The target was a C-type lectin domain-containing protein from Cyprinodontoidei.

Target sequence: TFLECEPGWEKHGGNCYYFNTNKSSWTDSRRSCTDLGSDLVKIDSREEQMKLRGLMMNQTEKFWIGLTDSKEEGEWFWVNGSSLDESLSFWSEDQPGSKHGGNKTKDKDCVTMRKKRKDDLNNWFGRSCDETNRSICEKAA

Starting minibinder sequence: MSEEEELEEAIRDFEEYFEQLIEEGDEDVLDIVLDILASKYSDDIIDDVFDEQEDLIKEYLNQ

A model of the two together, with the target as the first chain:
């Protein structure tokens, strides 16, 4: 009843976040989050993006987030069904896909976040949904 | 040059710069290497390089 997160979850802005240690596909990662009473993270603010990036320990880690264009190619939607707000997007340069390969864009229907450089918040990369990665789960505190 | 050949080149560049900067005692080695690679390679290639060099990076970060 108090605004605290379970052991192993990180608190920020009224939400709790879990950085999964297991690697799996986007779909399996989402299922793992929902099994924990949560879902893949949705980035709602620059402050949330900053916090989550700051919790990443090193550049070897990358994490699925709850963004995909699987339902309508080229249109990005969060797991709660809302569309991506371009003013609150943090794509790395030339992401989510190759400027020359529309086919490559279709193959990269899911999104990871990676730490990258110090103070670089533009760290989203389009990746194949079948790739196995760790993930970030989010639920209300 | 194919994406596979470009990736192999980028991996070799990463290793060369990484080793050099560590030997020189620089701080923020990974940030510096990322900046150098960003002048030559796309972010897709660089993302793949960091995946391929995971073990090397982990050893460095663990001191």
């Amino acid at each position: 009843t108090f605004l605290e997160c379970e052991p192993g979850w990180e608190k920020h802005g009224g939400n709790c976040y879990y950085f999964n240690t297991n690697k799996s596909s986007w779909t399996d990662s989402r299922r793992s989050c929902t099994d924990l009473g949560s879902d893949l993270v949705k980035i709602d603010s620059r402050e949330e993006q900053m916090k989550l990036r700051g919790l990443m320990m090193n550049q070897t880690e990358k994490f699925w987030i709850g963004l995909t264009d699987s339902k309508e190619e080229g249109e990005w939607f969060w797991v709660n069904g809302s569309s991506l707000d371009e003013s609150l997007s943090f794509w790395s340069e030339d992401q989510p896909g190759s400027k020359h390969g529309g086919n490559k864009t279709k193959d990269k229907d899911c999104v990871t976040m990676r730490k990258k450089r110090k103070d670089d918040l533009n760290n989203w990369f389009g990746r194949s949904c079948d790739e196995t990665n760790r993930s970030i789960c989010e639920k209300a505190a | 040059m194919s994406e596979e050949e470009e990736l192999e080149e980028a991996i070799r560049d990463f290793e060369e710069y990484f080793e050099q900067l560590i030997e020189e005692g620089d701080e923020d080695v990974l940030d510096i290497v990322l900046d150098i690679l960003a002048s030559k390679y796309s972010d897709d290639i660089i993302d793949d390089v960091f995946d391929e060099q995971e073990d090397l990076i982990k050893e460095y970060l663990n001191q």

All structures and effects on binding were computational predictions, not measurements.

The first round changed the binder's glutamate 54 to histidine, and the variant was predicted to stick to the target less well than the incumbent, at that point the starting design. Glu54, on helix 3, had formed a salt bridge with the target's Lys23 and packed against its Thr60. The variant could not be placed reliably, perhaps because histidine has no negative charge to offer the lysine.

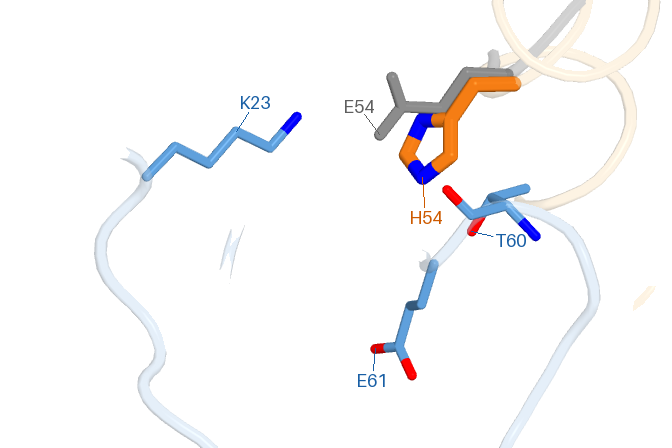
Glutamate 54 to histidine, overlaid on the earlier pose near Lys23, Thr60 and Glu61, with the old side chain gray, the new one orange and target residues blue. Each close-up shows one of several predicted models, with close polar atoms joined by dashes; the discussion ignores those that don't recur across predictions.

Once lysine 58 was changed to leucine, the binder was expected to grip the target more tightly, and it became the incumbent. Both side chains rested against the target's Thr60 from helix 3, and the binder's Asp43 gained a contact with target Phe125. Removing a positive charge may have suited a target surface rich in lysine and arginine.

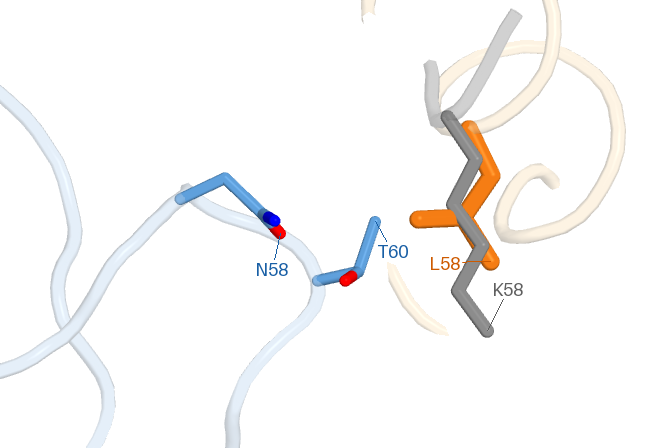
Lysine 58 to leucine, beside the target's Asn58 and Thr60.

The next round combined aspartate 44 to glutamate with aspartate 51 to serine, and predicted binding was far worse than the incumbent's. On helix 3, Asp44 had hydrogen-bonded to the target's Gln95 and paired with Lys108, while Asp51 had made salt bridges to target Lys62, Arg114 and Arg127. No dependable pose emerged. Serine's lack of charge was a plausible cause, but the edits were not separated.

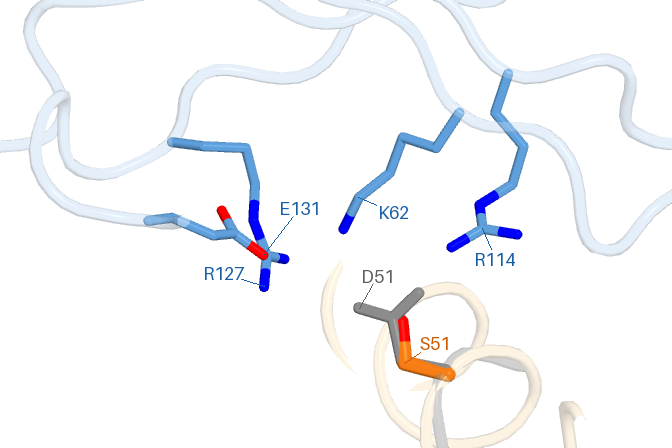
Aspartate 51 to serine, overlaid on the earlier pose near target Lys62, Arg114, Arg127 and Glu131.

Modelling placed aspartate 47 to histidine far below the incumbent. Asp47, one helical turn from Asp51, had paired with the same target cluster of Lys62, Arg114 and Arg127 and had lain against Phe125. With histidine, the binder's position became uncertain. A larger, mostly neutral ring probably could not replace a compact carboxylate among those positive side chains.

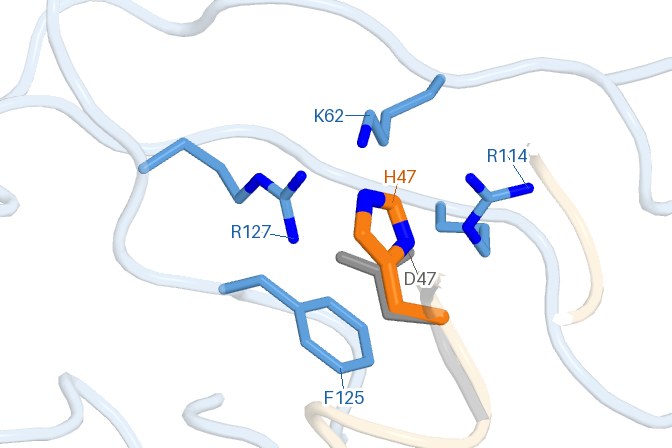
Aspartate 47 to histidine, overlaid on the earlier pose among target Lys62, Arg114, Phe125 and Arg127.

The binder bearing aspartate 51 to asparagine was predicted to adhere far less well than the incumbent. Asparagine has nearly the same shape and can still form hydrogen bonds, yet the model found no trustworthy arrangement. This suggested that the charge itself was needed opposite the target's Lys62, Arg114 and Arg127, outweighing any repulsion from its nearby Glu131.

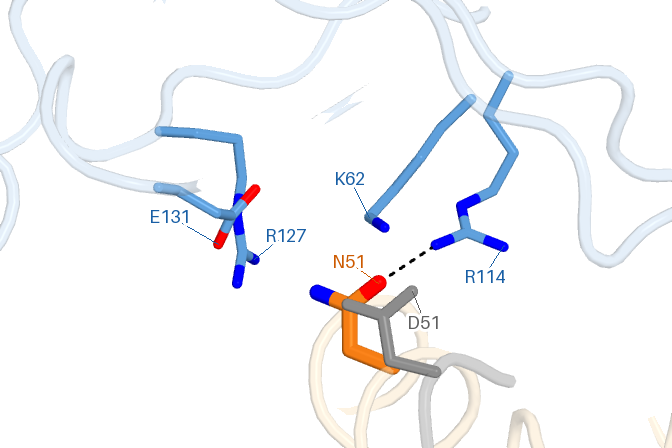
Aspartate 51 to asparagine, with target Lys62, Arg114, Arg127 and Glu131.

With aspartate 51 changed to phenylalanine and isoleucine 57 to leucine, the computed grip was much looser than the incumbent's. Ile57, further along helix 3, had packed against the target's Thr60, and the variant's contacts could not be assigned. Losing the Asp51 salt bridges could have accounted for the result, leaving the effect of the conservative edit at 57 unknown.

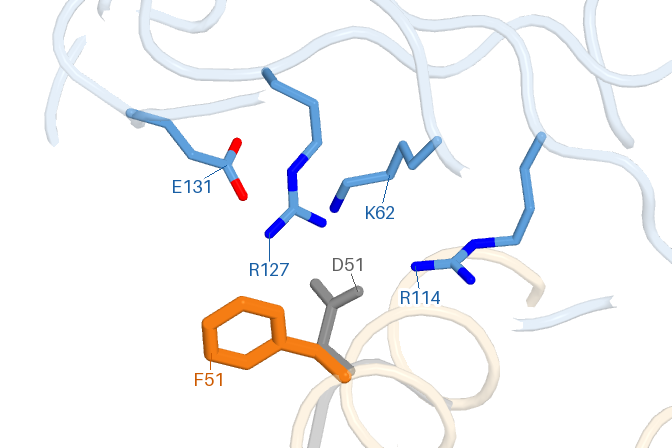
Aspartate 51 to phenylalanine, overlaid on the earlier pose near target Lys62, Arg114, Arg127 and Glu131.

After leucine 58 to methionine, predicted binding was on par with the incumbent's, and leucine was retained. Methionine lay against the target's Thr60 as leucine had. This exchange of one nonpolar side chain for another suggested that the position did not require a precise shape.

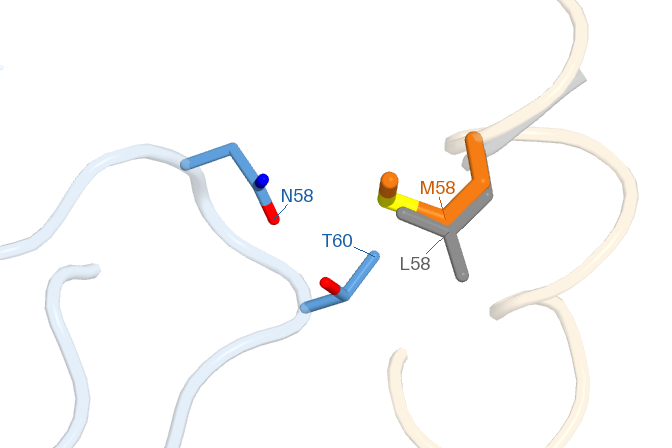
Leucine 58 to methionine, beside the target's Asn58 and Thr60.

Aspartate 51 to arginine ranked far below the incumbent in the predictions, and no convincing complex was obtained. The edit put a long, positive side chain where a carboxylate had met the target's Lys62, Arg114 and Arg127. Any attraction to target Glu131 apparently could not offset the lost salt bridges and the likely repulsion.

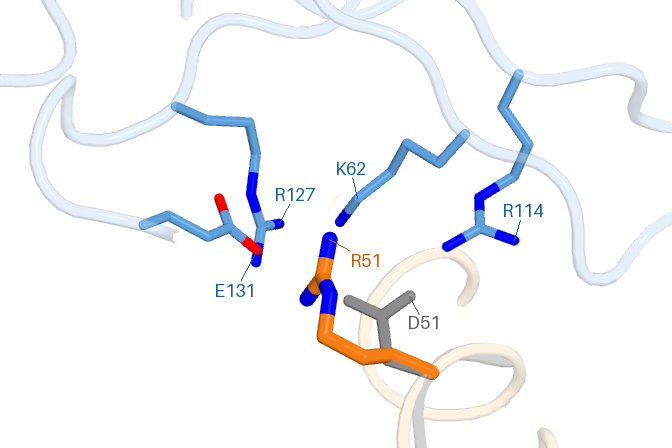
Aspartate 51 to arginine, overlaid on the earlier pose near target Lys62, Arg114, Arg127 and Glu131.

A binder carrying both isoleucine 32 to valine and aspartate 47 to histidine was predicted to stick far less well than the incumbent. Ile32, on helix 2, had made no consistent contact with the target. The pose was unresolved, as it had been with His47 alone, so the valine evidently did not make up for the missing carboxylate.

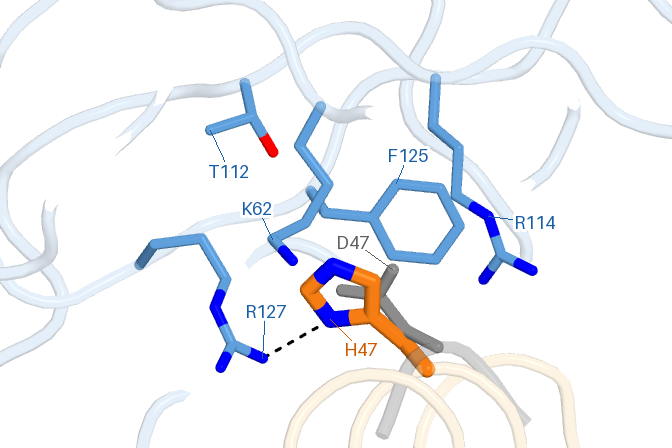
Aspartate 47 to histidine, with target Lys62, Thr112, Arg114, Phe125 and Arg127.

Once leucine 58 was changed to glycine, the binder was expected to hold the target about as tightly as the incumbent, which stayed in place. Glycine only grazed the target's Thr60, and the binder's Glu54 and Asp43 lost their packing against Thr60 and Phe125, respectively. Since leucine, methionine and glycine performed alike, the earlier gain probably came from removing lysine rather than from nonpolar packing.

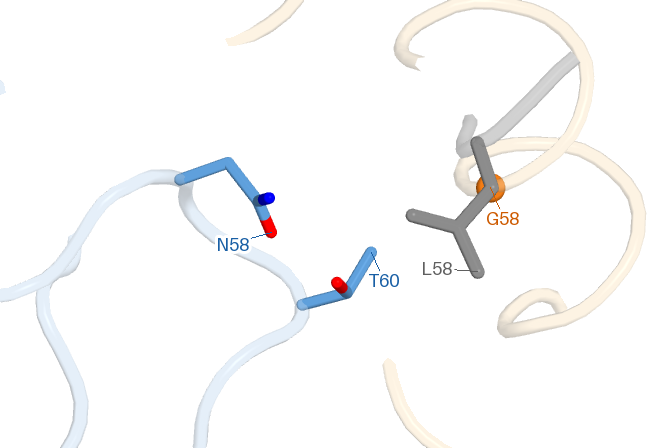
Leucine 58 to glycine, beside the target's Asn58 and Thr60.

Computed binding after aspartate 44 to tyrosine was far worse than the incumbent's. Asp44 had engaged the target's Gln95 and Lys108, whereas the variant had no well-defined placement. A bulky aromatic ring may have been hard to accommodate at this polar site, although the edit changed charge as well as size.

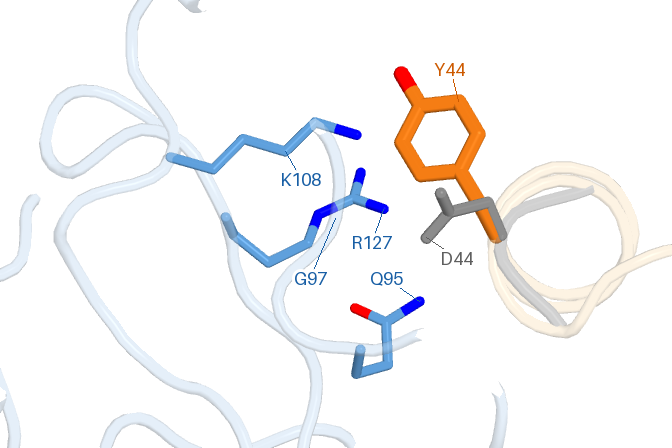
Aspartate 44 to tyrosine, overlaid on the earlier pose near target Gln95, Gly97, Lys108 and Arg127.

The predictions put leucine 34 to tryptophan far above the incumbent, and the edit was carried forward. From helix 2, leucine had packed against the target's Lys116 and Arg117. Tryptophan kept those contacts and also reached Arg114 and Phe125, while the binder's Asp47 gained a backbone hydrogen bond with target Arg114. The broad indole ring probably covered space that leucine had left open, and such rings pair well with both aromatic and positively charged side chains.

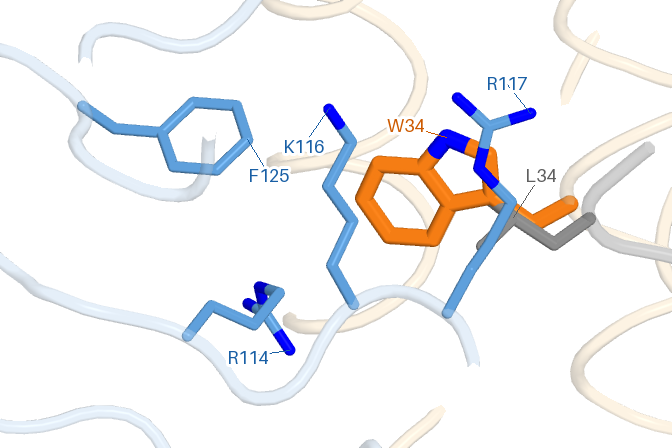
Leucine 34 to tryptophan, with target Arg114, Lys116, Arg117 and Phe125.

The binder bearing aspartate 48 to glutamine and aspartate 51 to isoleucine was predicted to adhere far less well than the new incumbent. Asp48, on helix 3, had formed a salt bridge with the target's Arg127, a partner it shared with Asp51. Both charges were removed, and the complex could not be modelled reliably. The result matched the other replacements of Asp51 and did not establish whether Asp48 mattered.

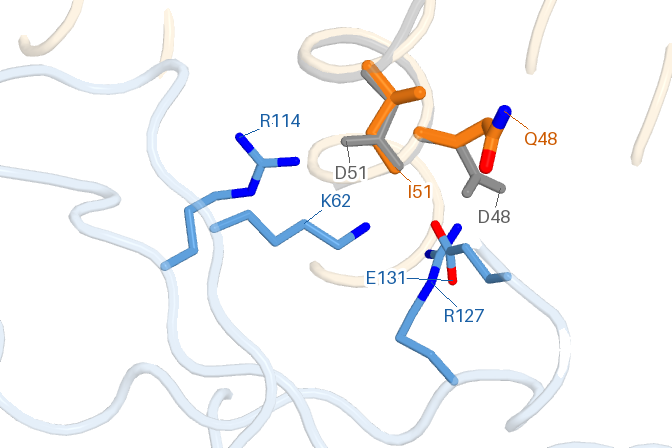
Aspartate 51 to isoleucine and aspartate 48 to glutamine, overlaid on the earlier pose near target Lys62, Arg114, Arg127 and Glu131.

With glutamate 6 changed to lysine, the modelled grip was about as tight as the incumbent's, and the edit was not kept. Neither side chain on helix 1 touched the target consistently, although the binder's Asp43 stopped packing against target Ser92. The charge reversal was presumably tolerated because it lay away from the interface.

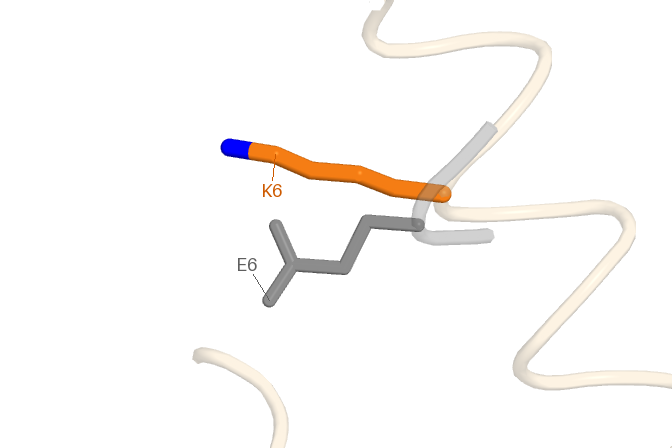
Glutamate 6 to lysine, with no target residue close enough to be drawn.

After aspartate 35 to serine and aspartate 44 to serine, predicted binding was better than the incumbent's, and both edits were adopted. On helix 2, Ser35 replaced a salt bridge to the target's Arg117 with a hydrogen bond. In the incumbent, Asp44 had no longer paired with target Lys108 and had sat near the like-charged Asp94. Ser44 removed that pairing of like charges and kept the hydrogen bond to Gln95, while the binder's Asp43 lost contact with target Phe125. Relief of repulsion by a small side chain may have helped, but neither edit could be credited alone.

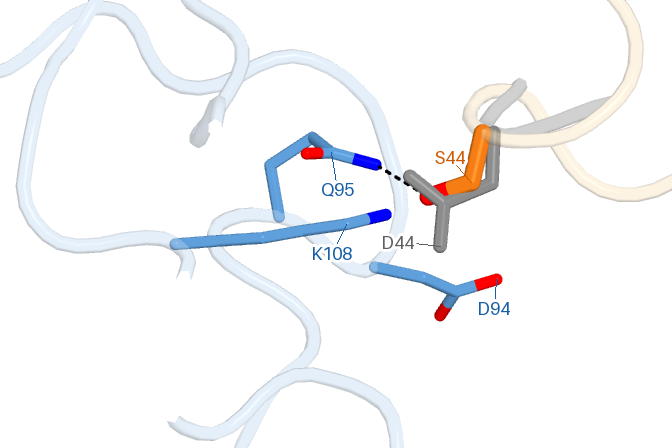
Aspartate 44 to serine, with target Asp94, Gln95 and Lys108.

Modelling placed the combination of aspartate 31 to arginine and glutamate 54 to aspartate far below the incumbent. Asp31, on helix 2, had hydrogen-bonded to the target's Gln59 and the backbone of Lys118, and had packed against Arg117 and Lys118. Glu54 had paired with target Lys23. The variant's pose was uncertain. Arginine might have been repelled by the positive loop, or the shorter aspartate might have fallen short of Lys23, and the round could not distinguish these causes.

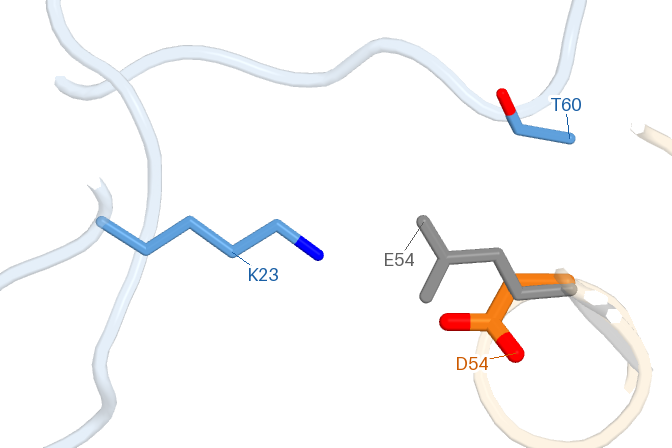
Glutamate 54 to aspartate, overlaid on the earlier pose near target Lys23 and Thr60.

The binder bearing glutamate 3 to glutamine was predicted to stick about as well as the incumbent, which was retained. Glu3, on helix 1, had made no lasting contact, and glutamine merely brushed the target's His100 and Gly101. The binder's Asp47 lost its salt bridge to target Lys62, a shift that the local contacts did not explain.

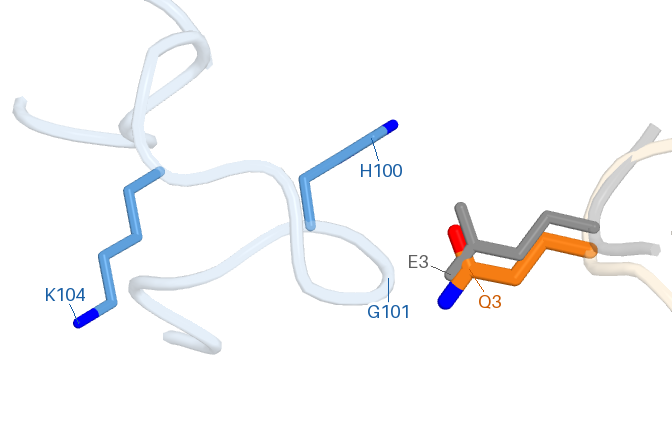
Glutamate 3 to glutamine, near target His100, Gly101 and Lys104.

The best design overall carried leucine 34 to tryptophan, aspartate 35 to serine, aspartate 44 to serine and lysine 58 to leucine. It was predicted to bind far better than the starting design, with a confidently modelled interface.

Final sequence: MSEEEELEEAIRDFEEYFEQLIEEGDEDVLDIVWSILASKYSDSIIDDVFDEQEDLILEYLNQ

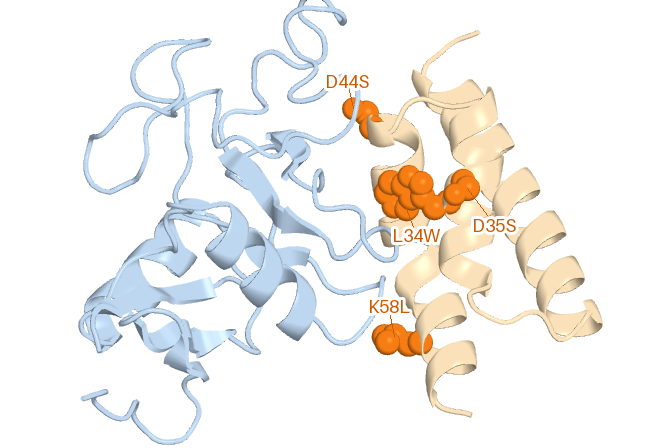
The final complex, with the target pale blue, the binder pale orange and side chains that differ from the start as orange spheres.

The predictions favored a binder that met the target's Lys62, Arg114 and Arg127 with aspartates at positions 47 and 51 of helix 3. Beside them, they favored a large aromatic side chain at binder position 34, lying against target Arg114, Lys116, Arg117 and Phe125. Glutamate was preferred to histidine at 54, opposite target Lys23. Small polar side chains at 35 and 44 were favored as a pair, hydrogen-bonding to target Arg117 and Gln95, and position 58 accepted uncharged residues of varied size. The binder's Asp31, Asp43 and Asp48 also made polar contacts, while Leu30, Phe50, Ile57 and Leu61 covered the target loop from Asn58 to Thr60, but none was tested alone. The edits on helix 1 made little difference. The predictions argued against lysine at 58, tyrosine at 44 and, above all, removing the negative charge at 47 or 51.